# Varying a nanobody against a DUF4382 protein

The target was a DUF4382 domain-containing protein from a Gemmatimonadota bacterium, possibly just one domain of it.

Target sequence: MTVGLAALVAAACPYDRLLTSNGGLAISGGGGGSGPDALFFLVQPNDATAGNIITPAIQVEVLDSLRRPDTAYVNAITMSFAVNNVGARLSGTLSVVPVNGIASFGDLVVDKSASGFILRADGPGALTKTSTPFTIFAP

The binder was a nanobody of 117 residues.

Starting sequence: QVQLQESGGGLVQPGGSLRLSCAASGSISSIDLMGWYRQAPGKQRELVAAIHSDGTTYYADSVKGRFTISRDNAKNTVYLQMNSLKPEDTAVYYCTAHNDADRELYWGQGTQVTVSS

Co-folded model of the target and the binder:
């Protein structure tokens, strides 16, 4: 692998597909592999009613750069909206530290109805991941 | 920064077909989700279809069986094949893409689809 490292780009983007940099700048990533961790929705957000908890609990797994469970990941995973066409509020416990590499969000509530909501999970050292779309119905 | 370039909109008669395309360009590392939303005048913008990078697809009930979403990951391009178009499909159609590197959801300018007899 030569000059794939020719990324003489200062401050290498953590998501740069170039392999580890040498010569002054290290590509950084999270977790145990040589690149950033990944997130994966084990349990997607289900449709729900506005004001009610989304059930079953949404579950996000942390994977290392080799796609193995990262059971040593210690930072919180944060949930937010990726798509929110109606200005709804997401409430509940929005930051969860994974247990055995899985962050479980069991009390999330959306306060307005719409179709096509998408959540975003993120955490330090991990690439973000979006959920599948879901609908929140009027009460 | 990511730019989305939509094409393929237009005027069509009921029962007709159109194919929308949207290419992402710019500072792209990976795009995990691409999709299409639409907005008719006076209405909320609504999901039409979405597709993850692994090929998994999601459709609004109103378009299932008539619309097909697909993507070319090498070109960072998403397509929407719209068959059996109805007047209620008339809207501005917006492409979306979620770029993993900067945690941002990007929107295209929109392309008008008009279904009129």
């Amino acid at each position: 692998m030569t000059v794939g490292l020719a990324a003489l780009v200062a401050a290498a983007c953590p998501y740069d597909r170039l392999l580890t940099s040498n010569g002054g700048l290290a590509i950084s990533g999270g977790g145990g592999g040589s690149g950033p961790d990944a997130l994966f929705f084990l349990v997607q957000p289900n449709d729900a009613t506005a004001g009610n908890i989304i059930t079953p609990a949404i579950q996000v797994e942390v994977l290392d750069s080799l796609r193995r469970p990262d059971t040593a990941y210690v930072n919180a995973i944060t949930m937010s909206f990726a798509v929110n066409n109606v200005g709804a509020r997401l409430s509940g416990t929005l930051s969860v530290v994974p247990v055995n590499g899985i962050a479980s969000f069991g009390d999330l509530v959306v306060d307005k109805s719409a179709s096509g909501f998408i959540l975003r999970a993120d955490g330090p050292g991990a690439l973000t991941k979006t959920s599948t779309p879901f609908t929140i119905f009027a009460p | 920064q990511v730019q989305l370039q939509e094409s393929g909109g237009g005027l069509v008669q009921p029962g007709g077909s159109l194919r929308l395309s949207c290419a992402a360009s710019g500072s792209i590392s990976s795009i995990d989700l691409m999709g299409w939303y639409r907005q008719a005048p006076g209405k909320q913008r609504e999901l039409v279809a979405a597709i993850h990078s692994d090929g998994t697809t999601y459709y609004a009930d109103s378009v299932k069986g008539r619309f097909t979403i697909s993507r070319d990951n090498a070109k960072n391009t998403v397509y929407l094949q719209m068959n059996s178009l109805k007047p209620e499909d008339t809207a501005v159609y917006y492409c979306t893409a979620h770029n993993d590197a900067d945690r941002e959801l990007y929107w295209g300018q929109g392309t008008q689809v008009t279904v009129s007899s």

The site lay mainly on target strands carrying V83, G116, I118, R120 and D122, and on the loop from A126 to P133. Numbering runs sequentially along each chain and follows no antibody scheme. All structures and binding outcomes were computed, and none was measured. Each candidate added one mutation to the incumbent, the best design so far, and was compared with it.

## 1. S29M

The binder's S29, in CDR1, only grazed target R17. Carrying S29M, the binder was predicted to hold the target about as well as the incumbent, which stayed in place.

The methionine found no steady partner, suggesting a peripheral position. Elsewhere, binder A50 settled against target P133, while binder H52 gained a hydrogen bond to the target's T130 backbone and contact with T132, all without evident benefit.

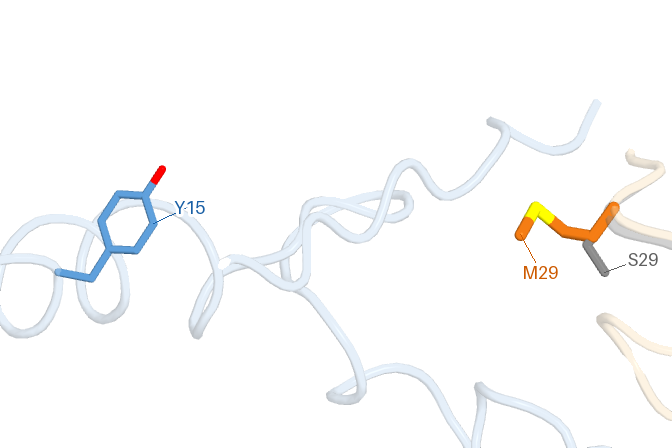
S29M near target Y15, with the old side chain gray, the new one orange and target residues blue. The close-ups each come from a single predicted structure, whose polar contacts are dashed; some don't hold up in repeat predictions, and the text doesn't count them.

## 2. L33N

The binder's L33, in CDR1, rested against target I118. With L33N engineered in, the nanobody was predicted to be a far looser partner, and the mutation was dropped.

No reliable bound structure emerged. Asparagine is close to leucine in size but polar, so it probably made a poor neighbour for the hydrophobic isoleucine.

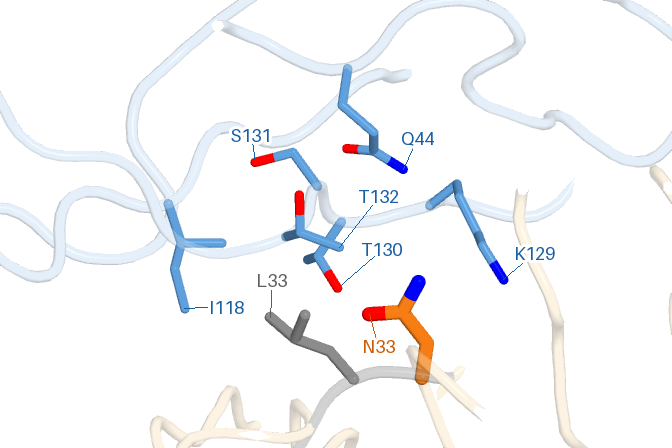
L33N with target I118 and the K129–T132 stretch.

## 3. A50W

In the incumbent, CDR2 residue A50 lay just within reach of target P133. Following A50W, the target was expected to be bound much less well, so alanine stayed.

The candidate could not be placed with confidence. A light contact need not mean spare room, and the large indole ring may have crowded the interface.

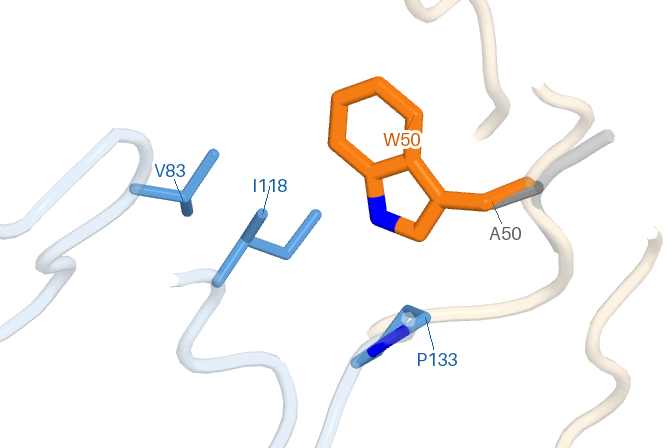
A50W with target V83, I118 and P133.

## 4. H98R

The binder's H98, in CDR3, lay against target R120 and T130. Of the incumbent and the H98R variant, the better predicted binder was the incumbent, by a wide margin.

The variant's position on the target was uncertain. Arginine would bring a longer, positively charged side chain close to target R120, so both repulsion and crowding were plausible.

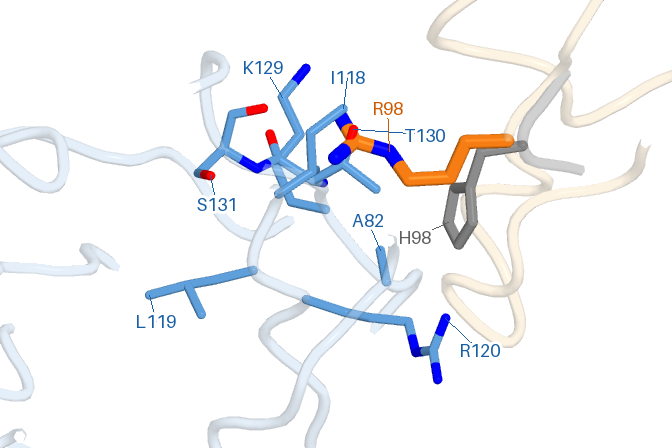
H98R, overlaid on the earlier pose, with target I118, R120 and T130.

## 5. A50D

This mutation put an acid in place of binder A50, which lightly touched target P133. Predicted binding suffered, though less than with tryptophan, and the incumbent was kept.

No dependable pose was found. Aspartate adds both bulk and a charge that nonpolar proline cannot compensate. Together, the two substitutions suggested a tight space suited to a small, uncharged residue.

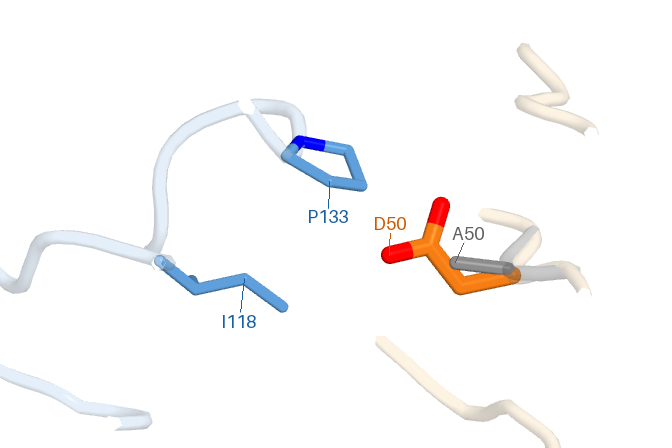
A50D, overlaid on the earlier pose, with target I118 and P133.

## 6. Y58G

The binder's Y58, in CDR2, packed against target P133. The computed effect of Y58G was better engagement of the target, and this candidate became the incumbent.

Glycine hardly reached P133. Binder A50 now packed on that proline, and binder H52 gained a hydrogen bond to the target's T130 backbone and contact with T132. Removing the ring may have let CDR2 settle more comfortably. However, the same contacts had appeared with S29M to no advantage, so they did not fully explain the gain.

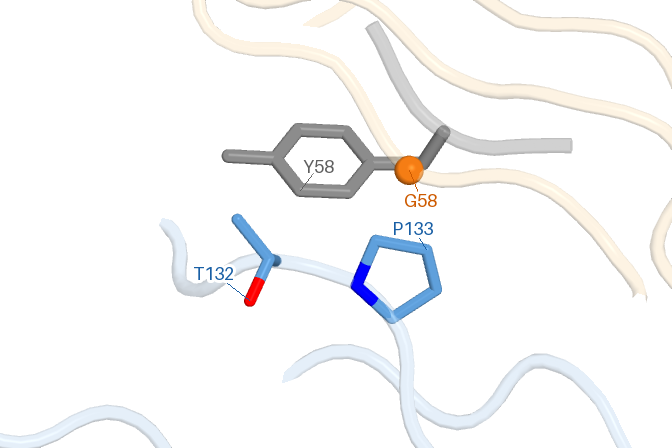
Y58G with target T132 and P133.

## 7. R103S

The binder's R103, in CDR3, leaned on target D122 and formed a salt bridge with it. Carrying R103S, the binder formed a modelled interaction that roughly matched the incumbent's, and arginine was retained.

The salt bridge was gone, and the serine's backbone formed a hydrogen bond to target R120. Either that bond compensated, or the charge pair had been worth little, as is common where water competes for the charges.

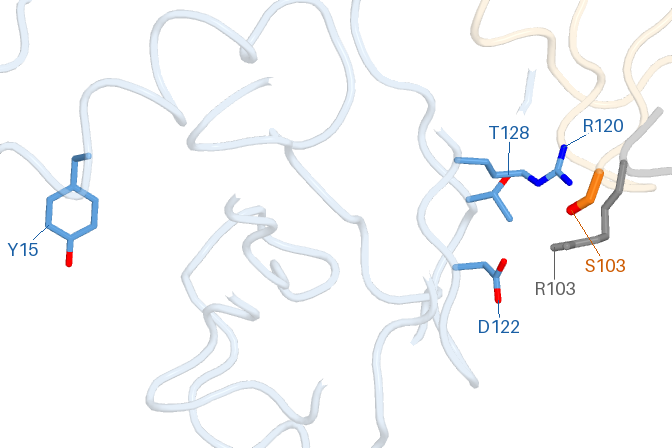
R103S with target R120, D122 and T128.

## 8. H52T

The binder's H52, in CDR2, made hydrogen bonds to target T130 and to the backbone of T130 and S131, and packed against T130 and T132. H52T was predicted to make the nanobody a much looser partner and was set aside.

The resulting complex was too uncertain to interpret. Threonine can form hydrogen bonds, but it probably lacked the reach and flat ring that let histidine fit along this loop.

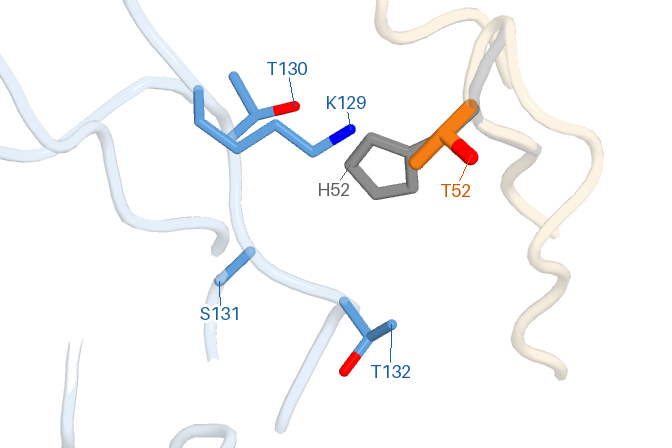
H52T, overlaid on the earlier pose, with target K129 through T132.

## 9. D32S

The binder's D32, in CDR1, sat against target T130, making hydrogen bonds to that residue, including its backbone. Following D32S, the target was predicted to be bound far more weakly, and the incumbent remained.

No trustworthy pose emerged. Serine's short, neutral side chain probably could not reproduce the bonds accepted by a carboxylate.

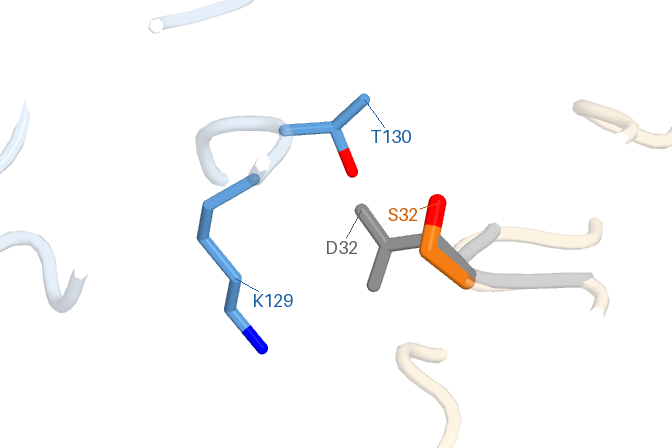
D32S, overlaid on the earlier pose, with target K129 and T130.

## 10. L33P

Here proline replaced binder L33, the neighbour of target I118. Of the two designs, the incumbent was by far the better predicted binder and was kept.

The candidate had no well-defined bound arrangement. Proline is nonpolar, but it is shorter than leucine and constrains the backbone, so it may have missed I118 or distorted the adjoining binder residue D32.

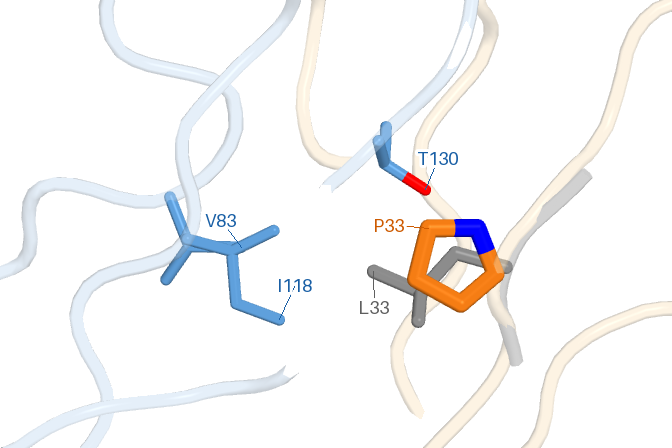
L33P, overlaid on the earlier pose, with target V83, I118 and T130.

## 11. D32V

Valine replaced binder D32, a hydrogen-bonding partner of target T130. Predicted binding suffered badly, and the mutation was discarded.

The prediction settled on no convincing complex. Valine's side chain cannot form hydrogen bonds, which would likely leave the polar groups of T130 unsatisfied.

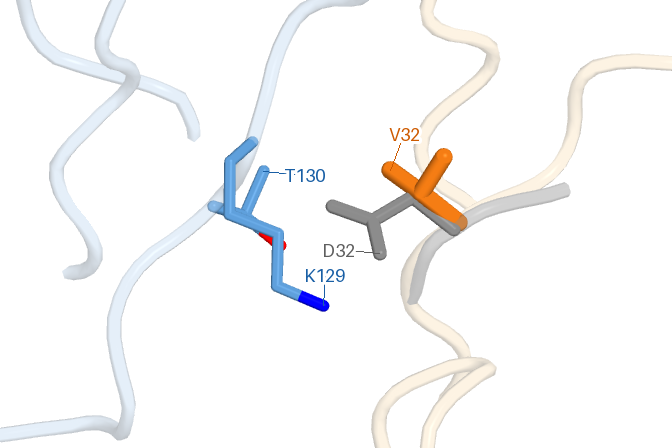
D32V, overlaid on the earlier pose, with target K129 and T130.

## 12. D32T

This mutation exchanged the carboxylate of binder D32, bonded to target T130, for threonine's hydroxyl and methyl. The computed effect was sharply reduced engagement, so aspartate stayed.

Again the pose was unreliable. With serine, valine and threonine all faring poorly, the position seemed to need aspartate's geometry or charge, beyond polarity alone.

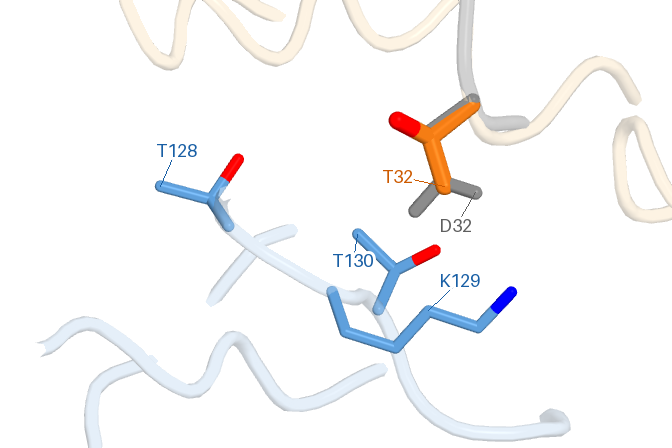
D32T, overlaid on the earlier pose, with target T128, K129 and T130.

## 13. R103Y

Tyrosine replaced binder R103, the salt-bridge partner of target D122. Carrying R103Y, the binder was predicted to interact far more weakly than the incumbent, which held its place.

No pose could be assigned with confidence. Since serine had been tolerated, the lost charge was an unlikely explanation by itself. More plausibly, the rigid ring did not fit where a small or flexible side chain could.

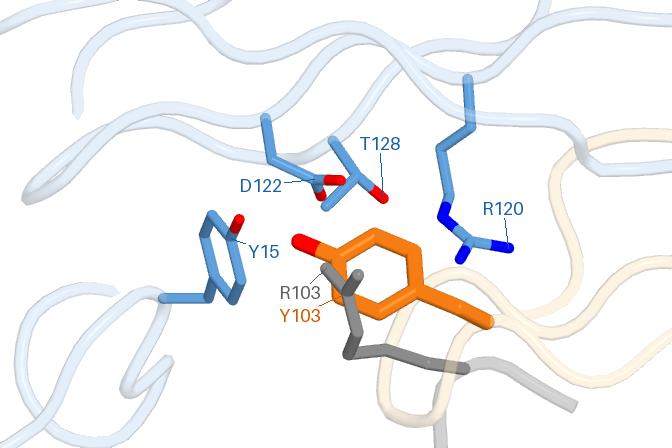
R103Y, overlaid on the earlier pose, with target R120, D122 and T128.

## 14. D100T

The binder's D100, in CDR3, formed a hydrogen bond to target T128. With D100T engineered in, the nanobody was predicted to be a tighter partner, and it became the incumbent, now carrying Y58G + D100T.

The threonine packed against T128 in place of the hydrogen bond. Binder H52 also gained contact with target S131, and the backbone of binder R103 bonded to target R120. A neutral side chain may have been cheaper to shield from water while helping CDR3 seat itself.

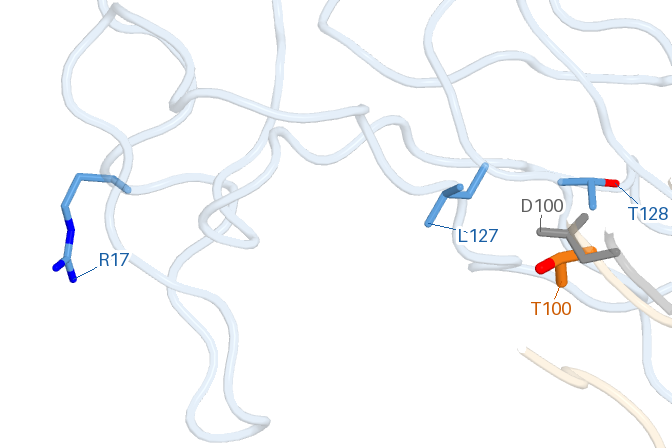
D100T with target R17, L127 and T128.

## 15. G58S

The binder's G58, introduced earlier, only brushed target P133. Following G58S, the target was expected to be bound better, and this candidate took over as incumbent.

Serine restored packing on P133, although binder H52 lost its packing on target S131. The position appeared to suit a side chain large enough to meet the proline without tyrosine's bulk. Serine may also have steadied the backbone relative to glycine.

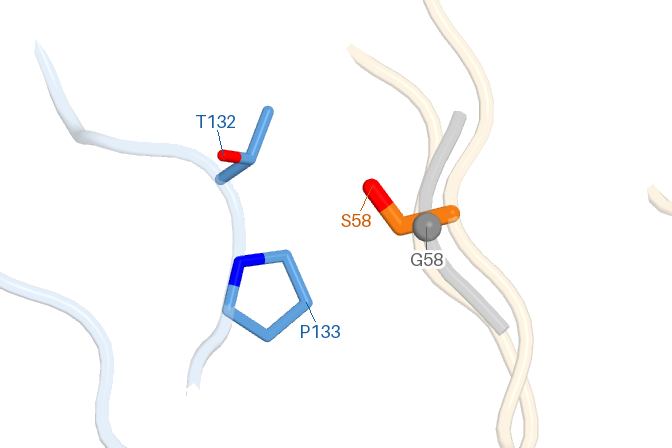
G58S with target T132 and P133.

## 16. L33Y

In this incumbent, binder L33 touched both I118 and T130 of the target. Of the incumbent and the L33Y variant, the better predicted binder was the incumbent, by a large margin.

Tyrosine still met I118 but no longer packed on T130, and binder W107 lost contact with target V83. The larger ring may have nudged the nanobody out of its seat. Alongside asparagine and proline, this suggested that leucine's shape mattered as well as its hydrophobicity.

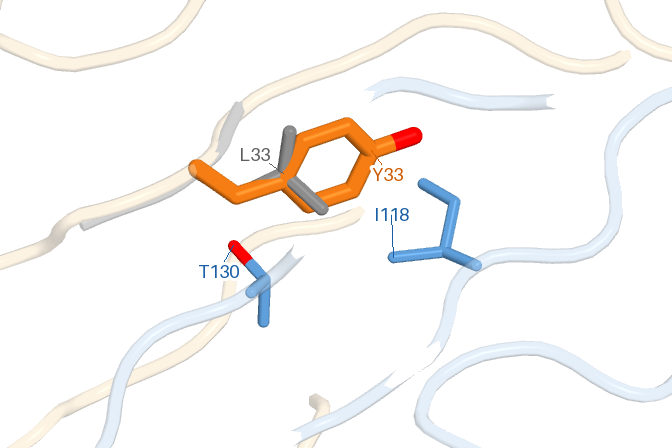
L33Y with target I118 and T130.

## The resulting design

The best design carried Y58S + D100T relative to the start. It was predicted to bind far better than the starting nanobody, with a confidently modelled interface.

Final sequence: QVQLQESGGGLVQPGGSLRLSCAASGSISSIDLMGWYRQAPGKQRELVAAIHSDGTTSYADSVKGRFTISRDNAKNTVYLQMNSLKPEDTAVYYCTAHNTADRELYWGQGTQVTVSS

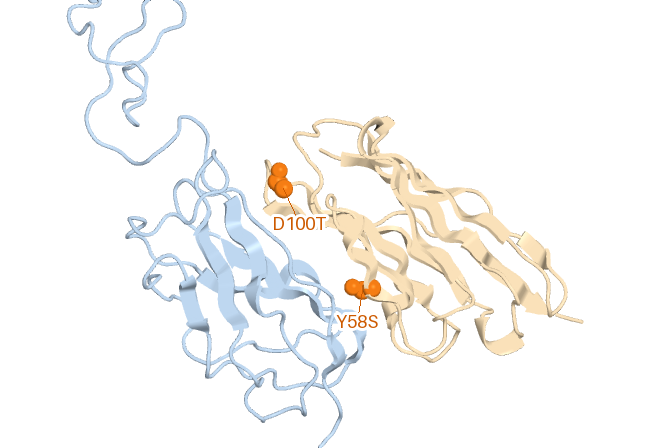
The final complex, with the target pale blue, the binder pale orange and the side chains that differ from the start as orange spheres.

## What this target wants from a binder

The predictions favored precise polar partners for the target's T130–T132 stretch, supplied by binder D32 and H52. They also favored leucine at binder position 33 against target I118, and histidine over arginine at 98, beside target R120.

Around target P133, small uncharged residues did best: alanine at binder position 50 and serine at 58. Neutral threonine at 100 suited target T128 better than aspartate. Position 103 accepted arginine or serine, so its salt bridge to target D122 appeared dispensable, and position 29 seemed to matter little. Binder Y37, Q44, R45, L47, L105 and W107 contacted the target around V83–V86, S115–G116 and P133, but were never varied.

The predictions argued against the aromatic rings tried at binder positions 33, 50, 58 and 103, against asparagine or proline at 33 and an acid at 50, and against giving up D32 or H52.